# Designing an antibody Fv against a Bacteroidales antitoxin

The target was a ribbon-helix-helix domain protein from Bacteroidales, the antitoxin component of a toxin-antitoxin system.

Target sequence: MGRNKFAQKEIDEISRLLRLKNAGNRKQQKEIRHELRVEYEFNISDFNEQGKAFGPDELRLALDRGAIEVLDDATIADMKAKRLRDKAHDEALRQRESPADATTDWQQVMKEWESWQARQPAKPAVSPEEPTA

Starting Fv, with heavy (H:) and light (L:) chains each numbered sequentially: VH: DVQLQESGPGLVKPSQSLSLTCTVTGYSITSGANWNWIRQFPGNELEWMGYINDSGITYYNPSLKSRISITRDTSKNQFFLQLNPVTTEDTATYYCARQDIDYTLIDYWGQGTLVTVSA VL: DIKMTQSPSLMSASPGEKVTMTCSASSSVLMVYWYQQKPRSSPKPWIYLTSNLASGVPARFSGSGSGTSYSLTISSMEAEDAATYYCQQHKNMVITFGAGTKLEIK

Predicted complex (target, then binder):
Amino acid sequence: MGRNKFAQKEIDEISRLLRLKNAGNRKQQKEIRHELRVEYEFNISDFNEQGKAFGPDELRLALDRGAIEVLDDATIADMKAKRLRDKAHDEALRQRESPADATTDWQQVMKEWESWQARQPAKPAVSPEEPTA
Amino acid sequence: DVQLQESGPGLVKPSQSLSLTCTVTGYSITSGANWNWIRQFPGNELEWMGYINDSGITYYNPSLKSRISITRDTSKNQFFLQLNPVTTEDTATYYCARQDIDYTLIDYWGQGTLVTVSA
Amino acid sequence: DIKMTQSPSLMSASPGEKVTMTCSASSSVLMVYWYQQKPRSSPKPWIYLTSNLASGVPARFSGSGSGTSYSLTISSMEAEDAATYYCQQHKNMVITFGAGTKLEIK
């Protein structure tokens, strides 16, 4: 299950991508669905009640019924930082118990955090804590 | 036949404010589109400055965010650029342009207005 | 910010030659847009969604791309194709342009 809380700027980009998806060819649709999932943790199936092409109107409806919330940039930044820290903690626990089962390393978590920070307005952020031995 | 026309002073002194108006005819600025300011430097490099969307929400080039403001007057079908403060490096031809919502193509451009920043 | 790098910055072609210019993104973009600009004129929309020709663009133009690499191709150069071509991307509410490729007729 993906995110259901976003900044306004994220909603605007998701809306734009959904419109382009519906205008695009099959390859572009696949690439856009992947972008939505990876960059925004936005899963269309979480919100698509009608089973038809999900577009900006369907996004508006999801917002209107409260299935998706718009929060200020600072609140979203804090939530993303928390998700990254929680992911790093979960991966550190897997590595200590079963190193062969580890699916995410600290380098990947920091790469995601740094990429997210580069896209934010200039504001202080707390880096994910590196796992300890 | 959507038309955009830039207007404003062509000469501004360093450390002052640059203010431009874009007058739009043939299309309402509250009808699904993004309304952009784009400038072109003397070396022909294009720089997107920012846009205001049909609902009045603004997005800016991060490099300009501390100096730029884009606003609108829906009753006059106009949108505006303020850049403050300016330096000689802000000398450029300034375009206003419509970006359509369906394809996000910047399809209509004004003719451009040269703004020179000089003491 | 995603940087768009166009290559070459300047090129020449004779009438009838095939022309290809490139646009590279510093990180993955989903699609690019192309604009044609002639001296003392505003840019004109040329190619959208990577490969779709804008209204009035001759069929000898095409666009393509994969990953971080995109191109504009003219199958047979004509004199009126001499112009500067800009690529552009829009991602995360930020728009960036390439520095342009100036195409001259020999």
């Amino acid at each position: 299950m993906g995110r259901n809380k976003f900044a306004q700027k994220e909603i605007d980009e998701i809306s734009r991508l959904l419109r382009l998806k519906n205008a695009g060819n099959r390859k572009q649709q696949k690439e856009i669905r992947h972008e939505l999932r990876v960059e925004y943790e936005f899963n269309i199936s979480d919100f698509n009640e009608q089973g038809k092409a999900f577009g900006p109107d369907e996004l508006r409806l999801a917002l209107d019924r409260g299935a998706i919330e718009v929060l200020d940039d600072a609140t979203i930044a804090d939530m993303k930082a928390k998700r990254l820290r929680d992911k790093a903690h979960d991966e550190a626990l897997r590595q200590r118990e079963s190193p062969a089962d580890a699916t995410t390393d600290w380098q990947q978590v920091m790469k995601e955090w740094e990429s997210w920070q580069a896209r934010q307005p200039a504001k202080p952020a707390v880096s994910p804590e590196e796992p300890t031995a | 036949d959507v038309q955009l026309q830039e207007s404003g002073p062509g000469l501004v002194k360093p450390s002052q404010s640059l203010s431009l108006t874009c007058t739009v005819t043939g299309y309402s600025i509250t009808s699904g589109a993004n309304w952009n300011w784009i400038r072109q430097f003397p070396g022909n490099e294009l720089e997107w400055m920012g846009y205001i969307n049909d609902s009045g929400i603004t997005y800016y080039n991060p490099s300009l965010k501390s100096r730029i403001s884009i606003t609108r007057d829906t009753s006059k079908n106009q949108f505006f650029l303020q850049l403050n403060p300016v330096t000689t490096e802000d000398t450029a031809t300034y375009y206003c342009a419509r970006q359509d919502i369906d394809y996000t193509l910047i399809d209509y451009w004004g003719q451009g207005t040269l703004v020179t920043v000089s003491a | 910010d995603i940087k768009m790098t166009q290559s070459p910055s300047l090129m020449s072609a004779s009438p009838g030659e095939k022309v290809t210019m490139t646009c590279s993104a510093s990180s993955s973009v989903l699609m690019v847009y192309w604009y044609q600009q002639k001296p003392r004129s505003s840019p004109k929309p040329w190619i959208y969604l990577t490969s779709n020709l804008a209204s009035g663009v001759p069929a000898r133009f095409s666009g393509s791309g994969s990953g971080t690499s995109y191109s504009l191709t003219i199958s047979s150069m004509e004199a009126e194709d001499a112009a500067t071509y800009y690529c552009q991307q829009h991602k995360n509410m930020v728009i960036t342009f390439g520095a342009g490729t100036k195409l001259e007729i020999k």

All structures and effects described here were computed predictions, and binding was never measured.

## CDR-L3 at target Arg16

Following L:His90→Glu, the complex showed improved predicted binding. Both residues packed against target Arg16 and shared a backbone hydrogen bond with it (target residues carry no prefix). H:Thr104, meanwhile, moved its packing from Arg16 to Leu20. An acidic side chain probably suited the positive arginine, although no salt bridge appeared in this model. The variant became the current lead.

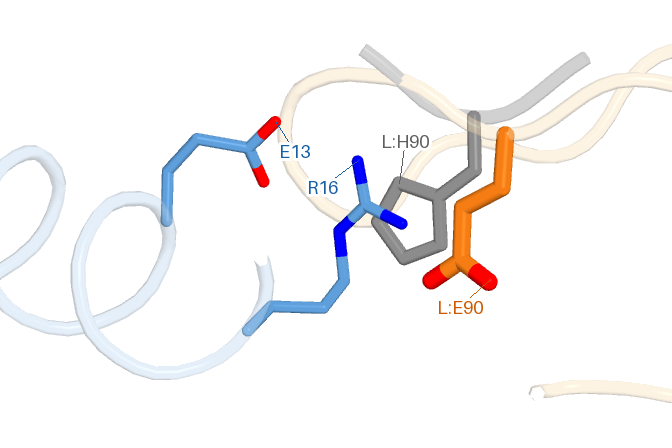
L:His90→Glu beside Glu13 and Arg16, with the old side chain in gray, the new one in orange and target residues in blue. In every panel, a dashed line is a polar contact in that particular model; only those that persist from model to model count as bonds in the text.

Carrying L:Glu90→Trp, the binder was predicted to bind far worse than the current lead. Tryptophan still lay against Arg16, but the backbone hydrogen bond disappeared, as did the bond from L:Asn92 to Tyr40. The bulky ring may have displaced the loop's polar groups. Glutamate stayed.

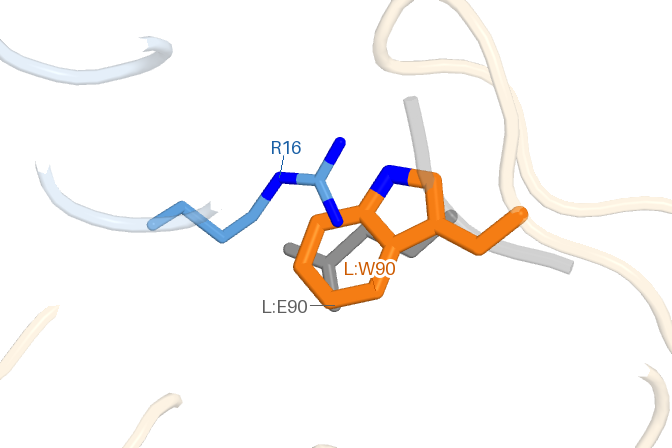
L:Glu90→Trp beside target Arg16.

## CDR-L1 and CDR-L3 along the target helices

When L:Leu30→Ile + L:Met31→Tyr + L:Lys91→Arg was introduced, the computed verdict was a large impairment. L:Ile30 reached Ile32 but lacked leucine's contacts with Glu31 and Glu35, while L:Arg91 preserved the salt bridge to Glu35. L:Tyr31 kept the packing on Leu20 and added hydrogen bonds to its backbone and to Gln28, yet L:Leu49 lost its own backbone bond to Gln28. The new bonds apparently did not repay the disruption, and the set was dropped.

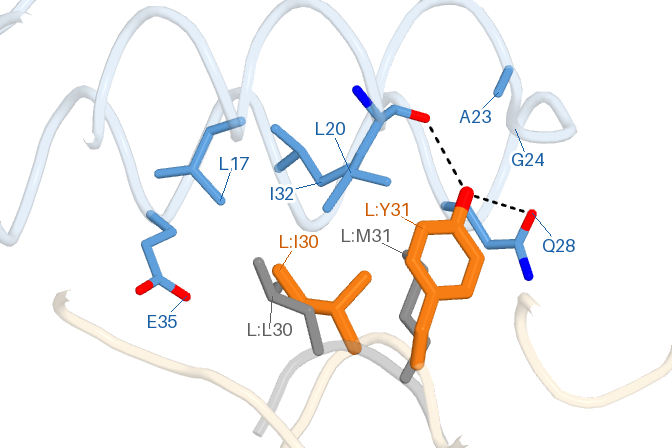
L:Leu30→Ile + L:Met31→Tyr among target Leu20, Gln28, Ile32 and Glu35.

The L:Leu30→Phe + L:Glu90→Ser + L:Asn92→Trp variant was judged detrimental to predicted binding. Phenylalanine retained leucine's partners, but serine kept only the backbone bond to Arg16. Tryptophan merely grazed the target where asparagine had hydrogen-bonded with Glu13 and Tyr40. These losses pointed to CDR-L3 without singling out a mutation, and the lead was unchanged.

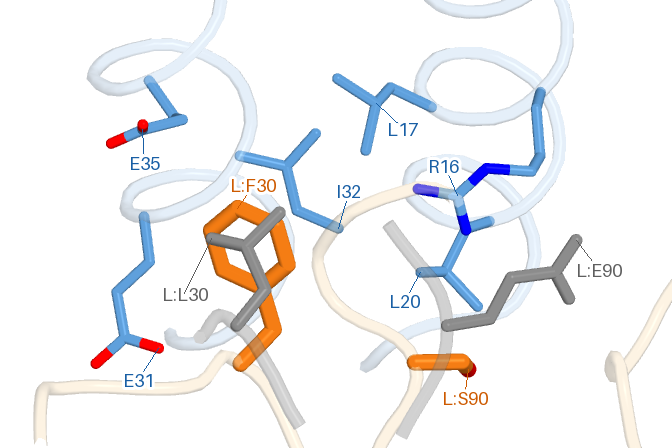
L:Leu30→Phe + L:Glu90→Ser near target Arg16, Glu31, Ile32 and Glu35.

## Charged contacts and the patch around Leu20 and Ala23

H:Asp102→Phe + L:Leu49→Phe was worth a look, because it greatly impaired modelled binding. In CDR-H3, removing the aspartate ended a salt bridge with Arg19, and neighbouring H:Tyr103 came away from Ala23. In CDR-L2, L:Phe49 leaned on Leu20 and Gln28, giving up leucine's Ala23 contact and backbone bond to Gln28. Aromatic bulk seemed a poor substitute for these interactions, and neither mutation was kept.

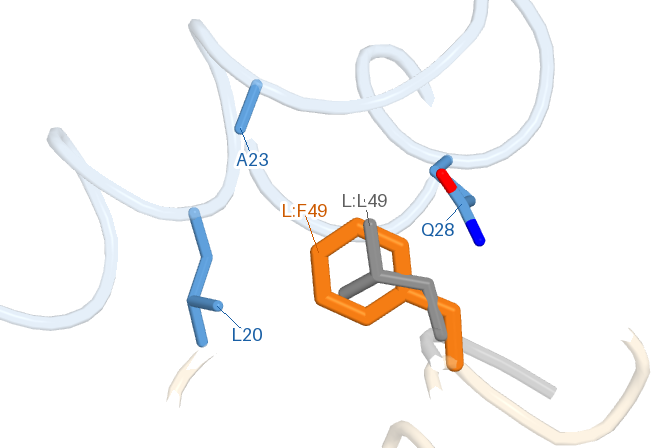
L:Leu49→Phe beside target Leu20, Ala23 and Gln28.

Following H:Tyr59→Arg + H:Tyr103→Pro, the complex showed much weaker predicted binding. In CDR-H2, arginine replaced tyrosine's hydrogen bond to Asp12 with a salt bridge. In CDR-H3, proline lost the Ala23 contact and found no stable partner. Proline's restricted backbone or the loss of either aromatic ring could have outweighed the new charge pair. The lead stood.

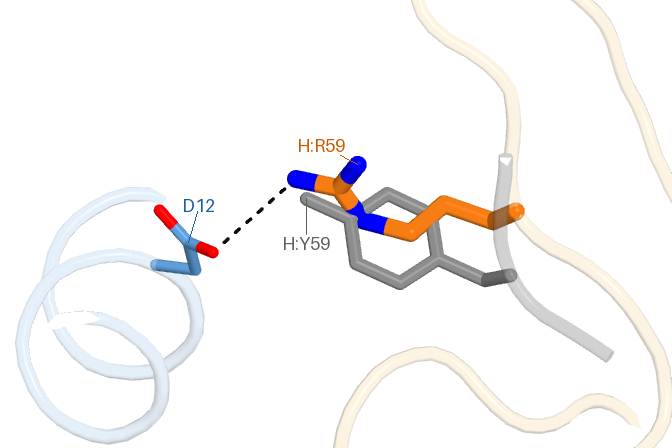
H:Tyr59→Arg beside target Asp12.

Carrying L:Leu30→Glu + L:Glu90→Leu, the binder was expected to bind far worse than the current lead. It could not be placed reliably on the target, so its contacts were unknown. Judging from the lead, the pair would have put a negative charge beside Glu31 and Glu35 while removing one beside Arg16, both plausibly unfavorable. It was discarded.

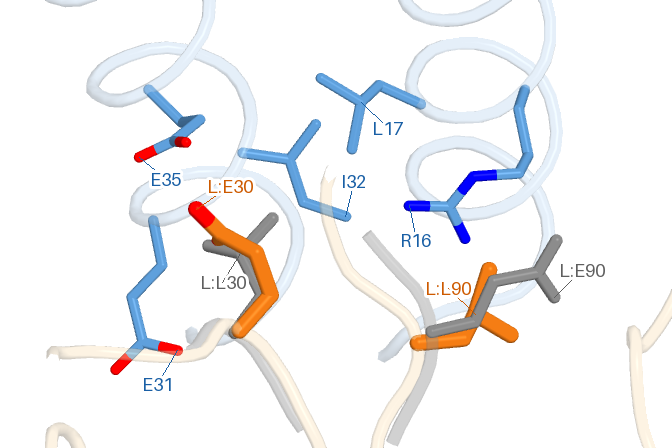
L:Leu30→Glu + L:Glu90→Leu laid onto the lead's pose, near target Arg16, Glu31, Ile32 and Glu35.

When H:Ile101→Asp + H:Asp102→Trp + L:Met31→Tyr was introduced, the verdict for predicted binding was severe impairment. This variant also lacked a trustworthy placement. In the lead, H:Ile101 packed against Arg19, H:Asp102 paired with its charge, and L:Met31 rested on Leu20. Altering them together may have removed too much support, and none of the mutations went forward.

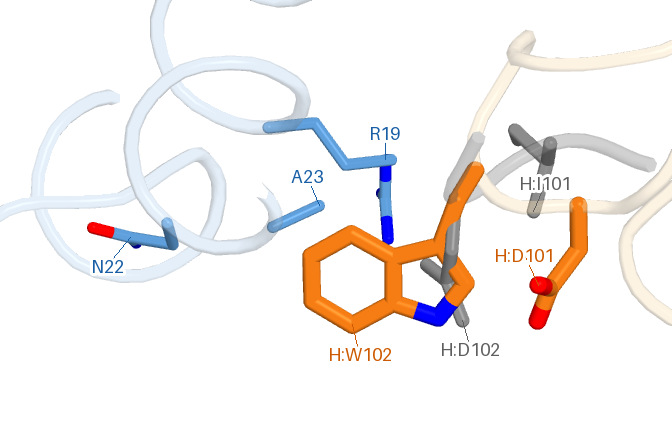
H:Ile101→Asp + H:Asp102→Trp overlaid on the lead's pose, near target Arg19, Asn22 and Ala23.

## CDR-L2 at target Gln28

The L:Leu49→Tyr variant was judged strongly detrimental to computed binding. Tyrosine touched Leu20, Ala23, Gly24 and Gln28 and hydrogen-bonded to the Leu20 backbone. However, the backbone bond to Gln28 vanished, and L:Leu30 lost Ile32. As a lone mutation, it suggested that a large ring here could gain local contacts while spoiling the wider fit. Leucine was retained.

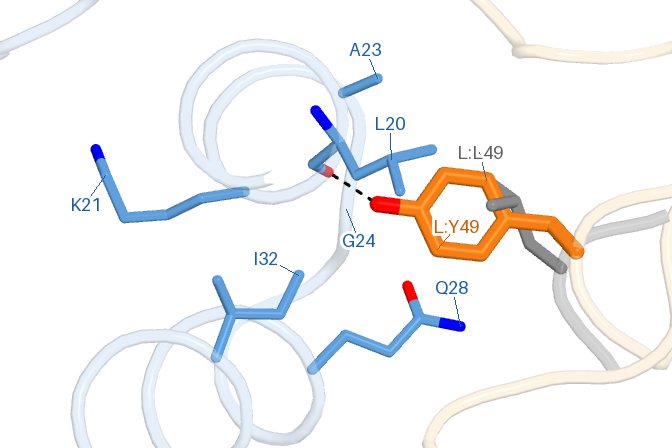
L:Leu49→Tyr among target Leu20, Ala23, Gly24, Gln28 and Ile32.

H:Ile101→Val + L:Leu49→Ser + L:Thr50→Ile merited attention, because it sharply weakened predicted binding. Valine still packed against Arg19, but serine only brushed Gln28, and L:Ile50 lacked even threonine's faint contact with it. L:Leu30 again lost Ile32. Together with the aromatic variants, this suggested that L:49 suited a medium-sized hydrophobic residue, although the other mutations may have contributed. The set was rejected.

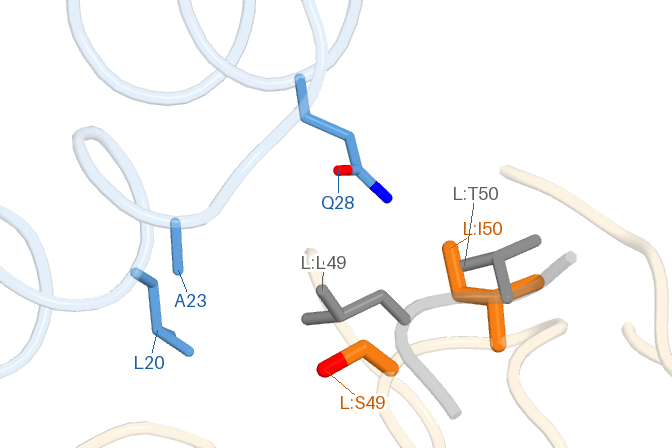
L:Leu49→Ser + L:Thr50→Ile near target Leu20, Ala23 and Gln28.

## CDR-H3 and the light chain along the Arg16 helix

Following H:Asp102→Asn + L:Asn92→Gln, the complex showed stronger predicted binding. L:Gln92 preserved the packing and backbone bond with Glu13 and the hydrogen bond to Tyr40. H:Asn102 gave up the Arg19 salt bridge and only skimmed Arg19 and Ala23. The contacts did not explain the gain, but that salt bridge was evidently dispensable here. Both mutations entered the current lead.

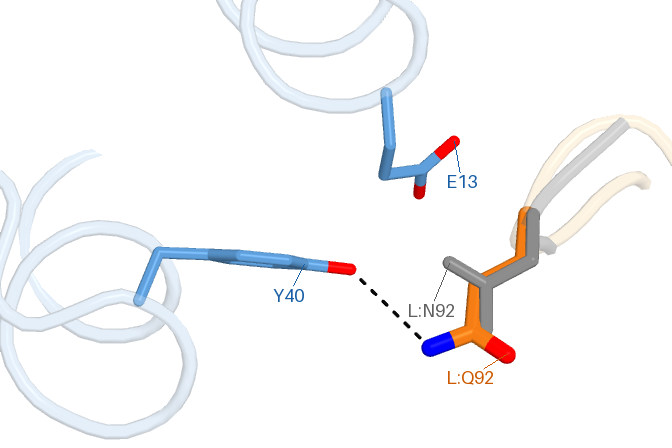
L:Asn92→Gln beside target Glu13 and Tyr40.

Carrying H:Asn34→Ser + L:Met31→Ile, the binder was predicted to bind much like the current lead. H:34, in CDR-H1, had no lasting target contact with either side chain. L:Ile31 kept methionine's packing on Leu20 but not on Gln28, suggesting that the latter mattered little. The pair was not adopted.

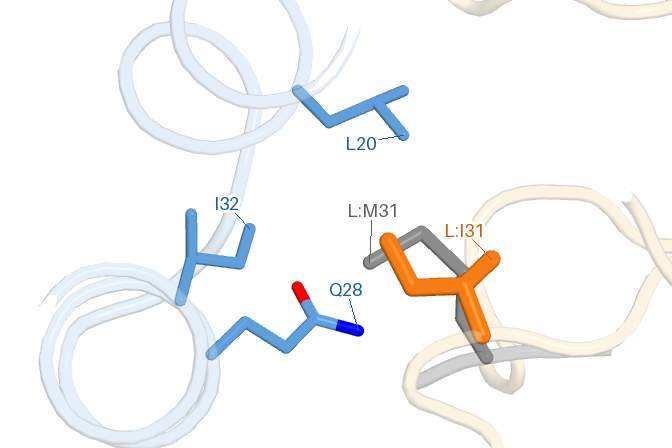
L:Met31→Ile near target Leu20, Gln28 and Ile32.

When H:Asn34→Ser + H:Tyr103→Ile + H:Thr104→Gly was introduced, the verdict for modelled binding was improvement. H:Ser34 remained out of steady contact, and CDR-H3's packing on Ala23 and Leu20 faded to light touches. L:Met31 also lost Gln28. However, L:Glu90 now formed a salt bridge with Arg16, and H:Tyr59 packed against Lys9. Smaller CDR-H3 side chains may have let the helix settle against these residues, though no mutation was tested alone. This variant became the current lead.

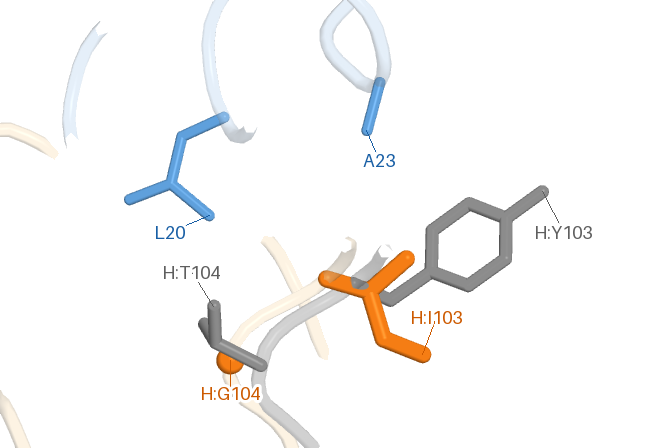
H:Tyr103→Ile + H:Thr104→Gly beside target Leu20 and Ala23.

The L:Glu90→Gly + L:Gln92→Asn + L:Met93→Gln variant proved detrimental in the prediction. Glycine kept the backbone bond to Arg16 but lost the packing and salt bridge. L:Asn92 held its hydrogen bonds without packing on Glu13, and L:Gln93 exchanged methionine's packing on Lys9 and Glu13 for hydrogen bonds to Glu13 and the Asp12 backbone. Although L:Lys91 gained a salt bridge with Glu35, H:Tyr59 lost Lys9 and L:Leu30 lost Ile32. The added polar contacts apparently could not compensate, and the lead remained.

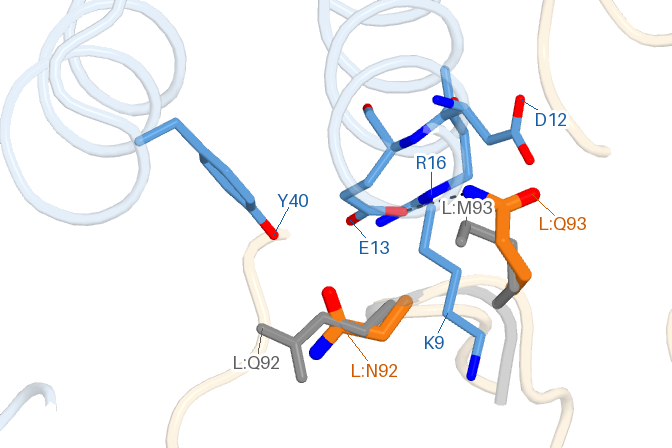
L:Gln92→Asn + L:Met93→Gln among target Lys9, Asp12, Glu13, Arg16 and Tyr40.

## The light chain facing Glu35 and Tyr40

L:Leu30→Arg + L:Thr50→Asp deserved a look, because it impaired predicted binding. Arginine kept Ile32 and bridged to Glu35 but lost Glu31, while aspartate hydrogen-bonded to Gln28. The binder also shifted on the target: H:Gln99 gained a hydrogen bond to Arg16, but L:Glu90 lost its backbone bond there and L:Met31 left Leu20. Locally attractive pairs may have drawn the Fv out of a better arrangement. Neither mutation was retained.

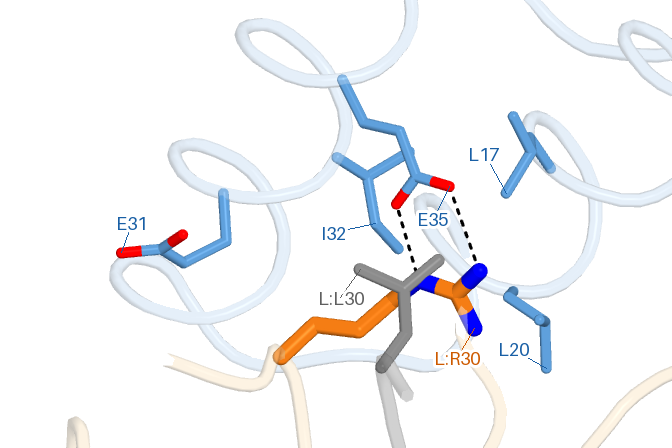
L:Leu30→Arg near target Leu20, Glu31, Ile32 and Glu35.

Following L:Gln92→Glu, the complex showed essentially unchanged predicted binding. Glutamate reproduced glutamine's contacts with Glu13 and Tyr40, although H:Tyr59 slipped off Lys9. Shape and hydrogen bonding seemed to matter more here than charge. Glutamine stayed.

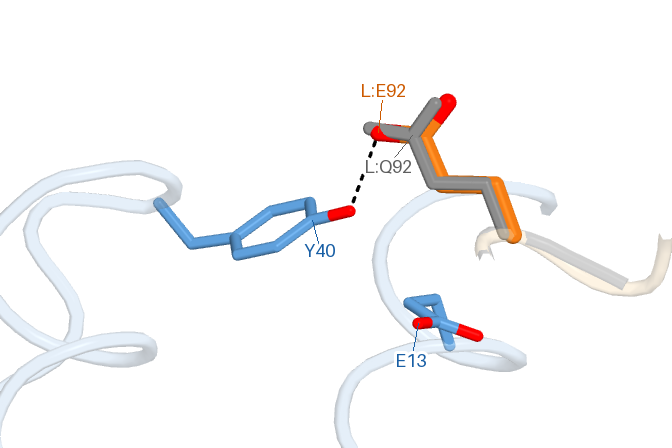
L:Gln92→Glu beside target Glu13 and Tyr40.

## The whole interface

The best design carried H:Asn34→Ser + H:Asp102→Asn + H:Tyr103→Ile + H:Thr104→Gly + L:His90→Glu + L:Asn92→Gln. It was predicted to bind far better than the starting Fv, with a confidently modelled interface.

Final sequence: VH: DVQLQESGPGLVKPSQSLSLTCTVTGYSITSGASWNWIRQFPGNELEWMGYINDSGITYYNPSLKSRISITRDTSKNQFFLQLNPVTTEDTATYYCARQDINIGLIDYWGQGTLVTVSA VL: DIKMTQSPSLMSASPGEKVTMTCSASSSVLMVYWYQQKPRSSPKPWIYLTSNLASGVPARFSGSGSGTSYSLTISSMEAEDAATYYCQQEKQMVITFGAGTKLEIK

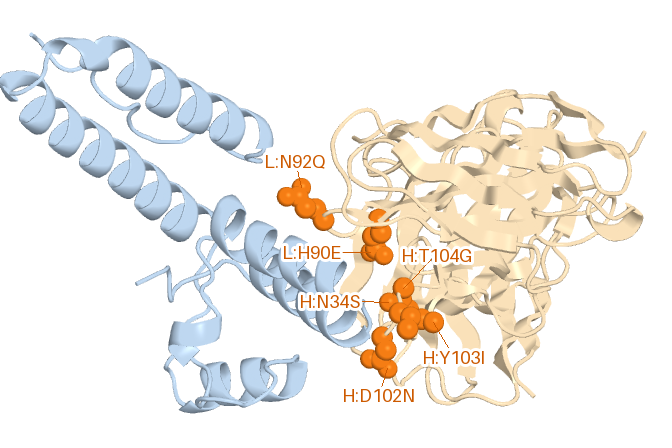
The final complex, with the target in pale blue, the binder in pale orange and side chains that differ from the start as orange spheres.

The predictions favored an interface centred on CDR-L3. Glutamate at L:90 paired with Arg16, glutamine or glutamate at L:92 bonded with Glu13 and Tyr40, and methionine at L:93 lay across Lys9, Asp12 and Glu13. Around this core, they favored medium-sized hydrophobic residues: leucine at L:30 against Glu31 and Ile32, methionine or perhaps isoleucine at L:31 against Leu20, and leucine at L:49 against Ala23, with a backbone bond to Gln28. The heavy chain supplied H:Tyr59 at Lys9 and Asp12 and H:Ile101 at Arg19, while the preferred neutral Asn-Ile-Gly stretch at H:102–104 touched the target only lightly.

The predictions disfavored tryptophan at L:90 and tyrosine at L:49, each tested alone. With less certainty, because other mutations accompanied them, they disfavored charge at L:30, tyrosine at L:31, tryptophan at L:92, aromatics at H:102 and proline at H:103. Extra hydrogen bonds and salt bridges generally did not improve predicted binding when the light chain's backbone bonds to Arg16 or Gln28 were lost along the way.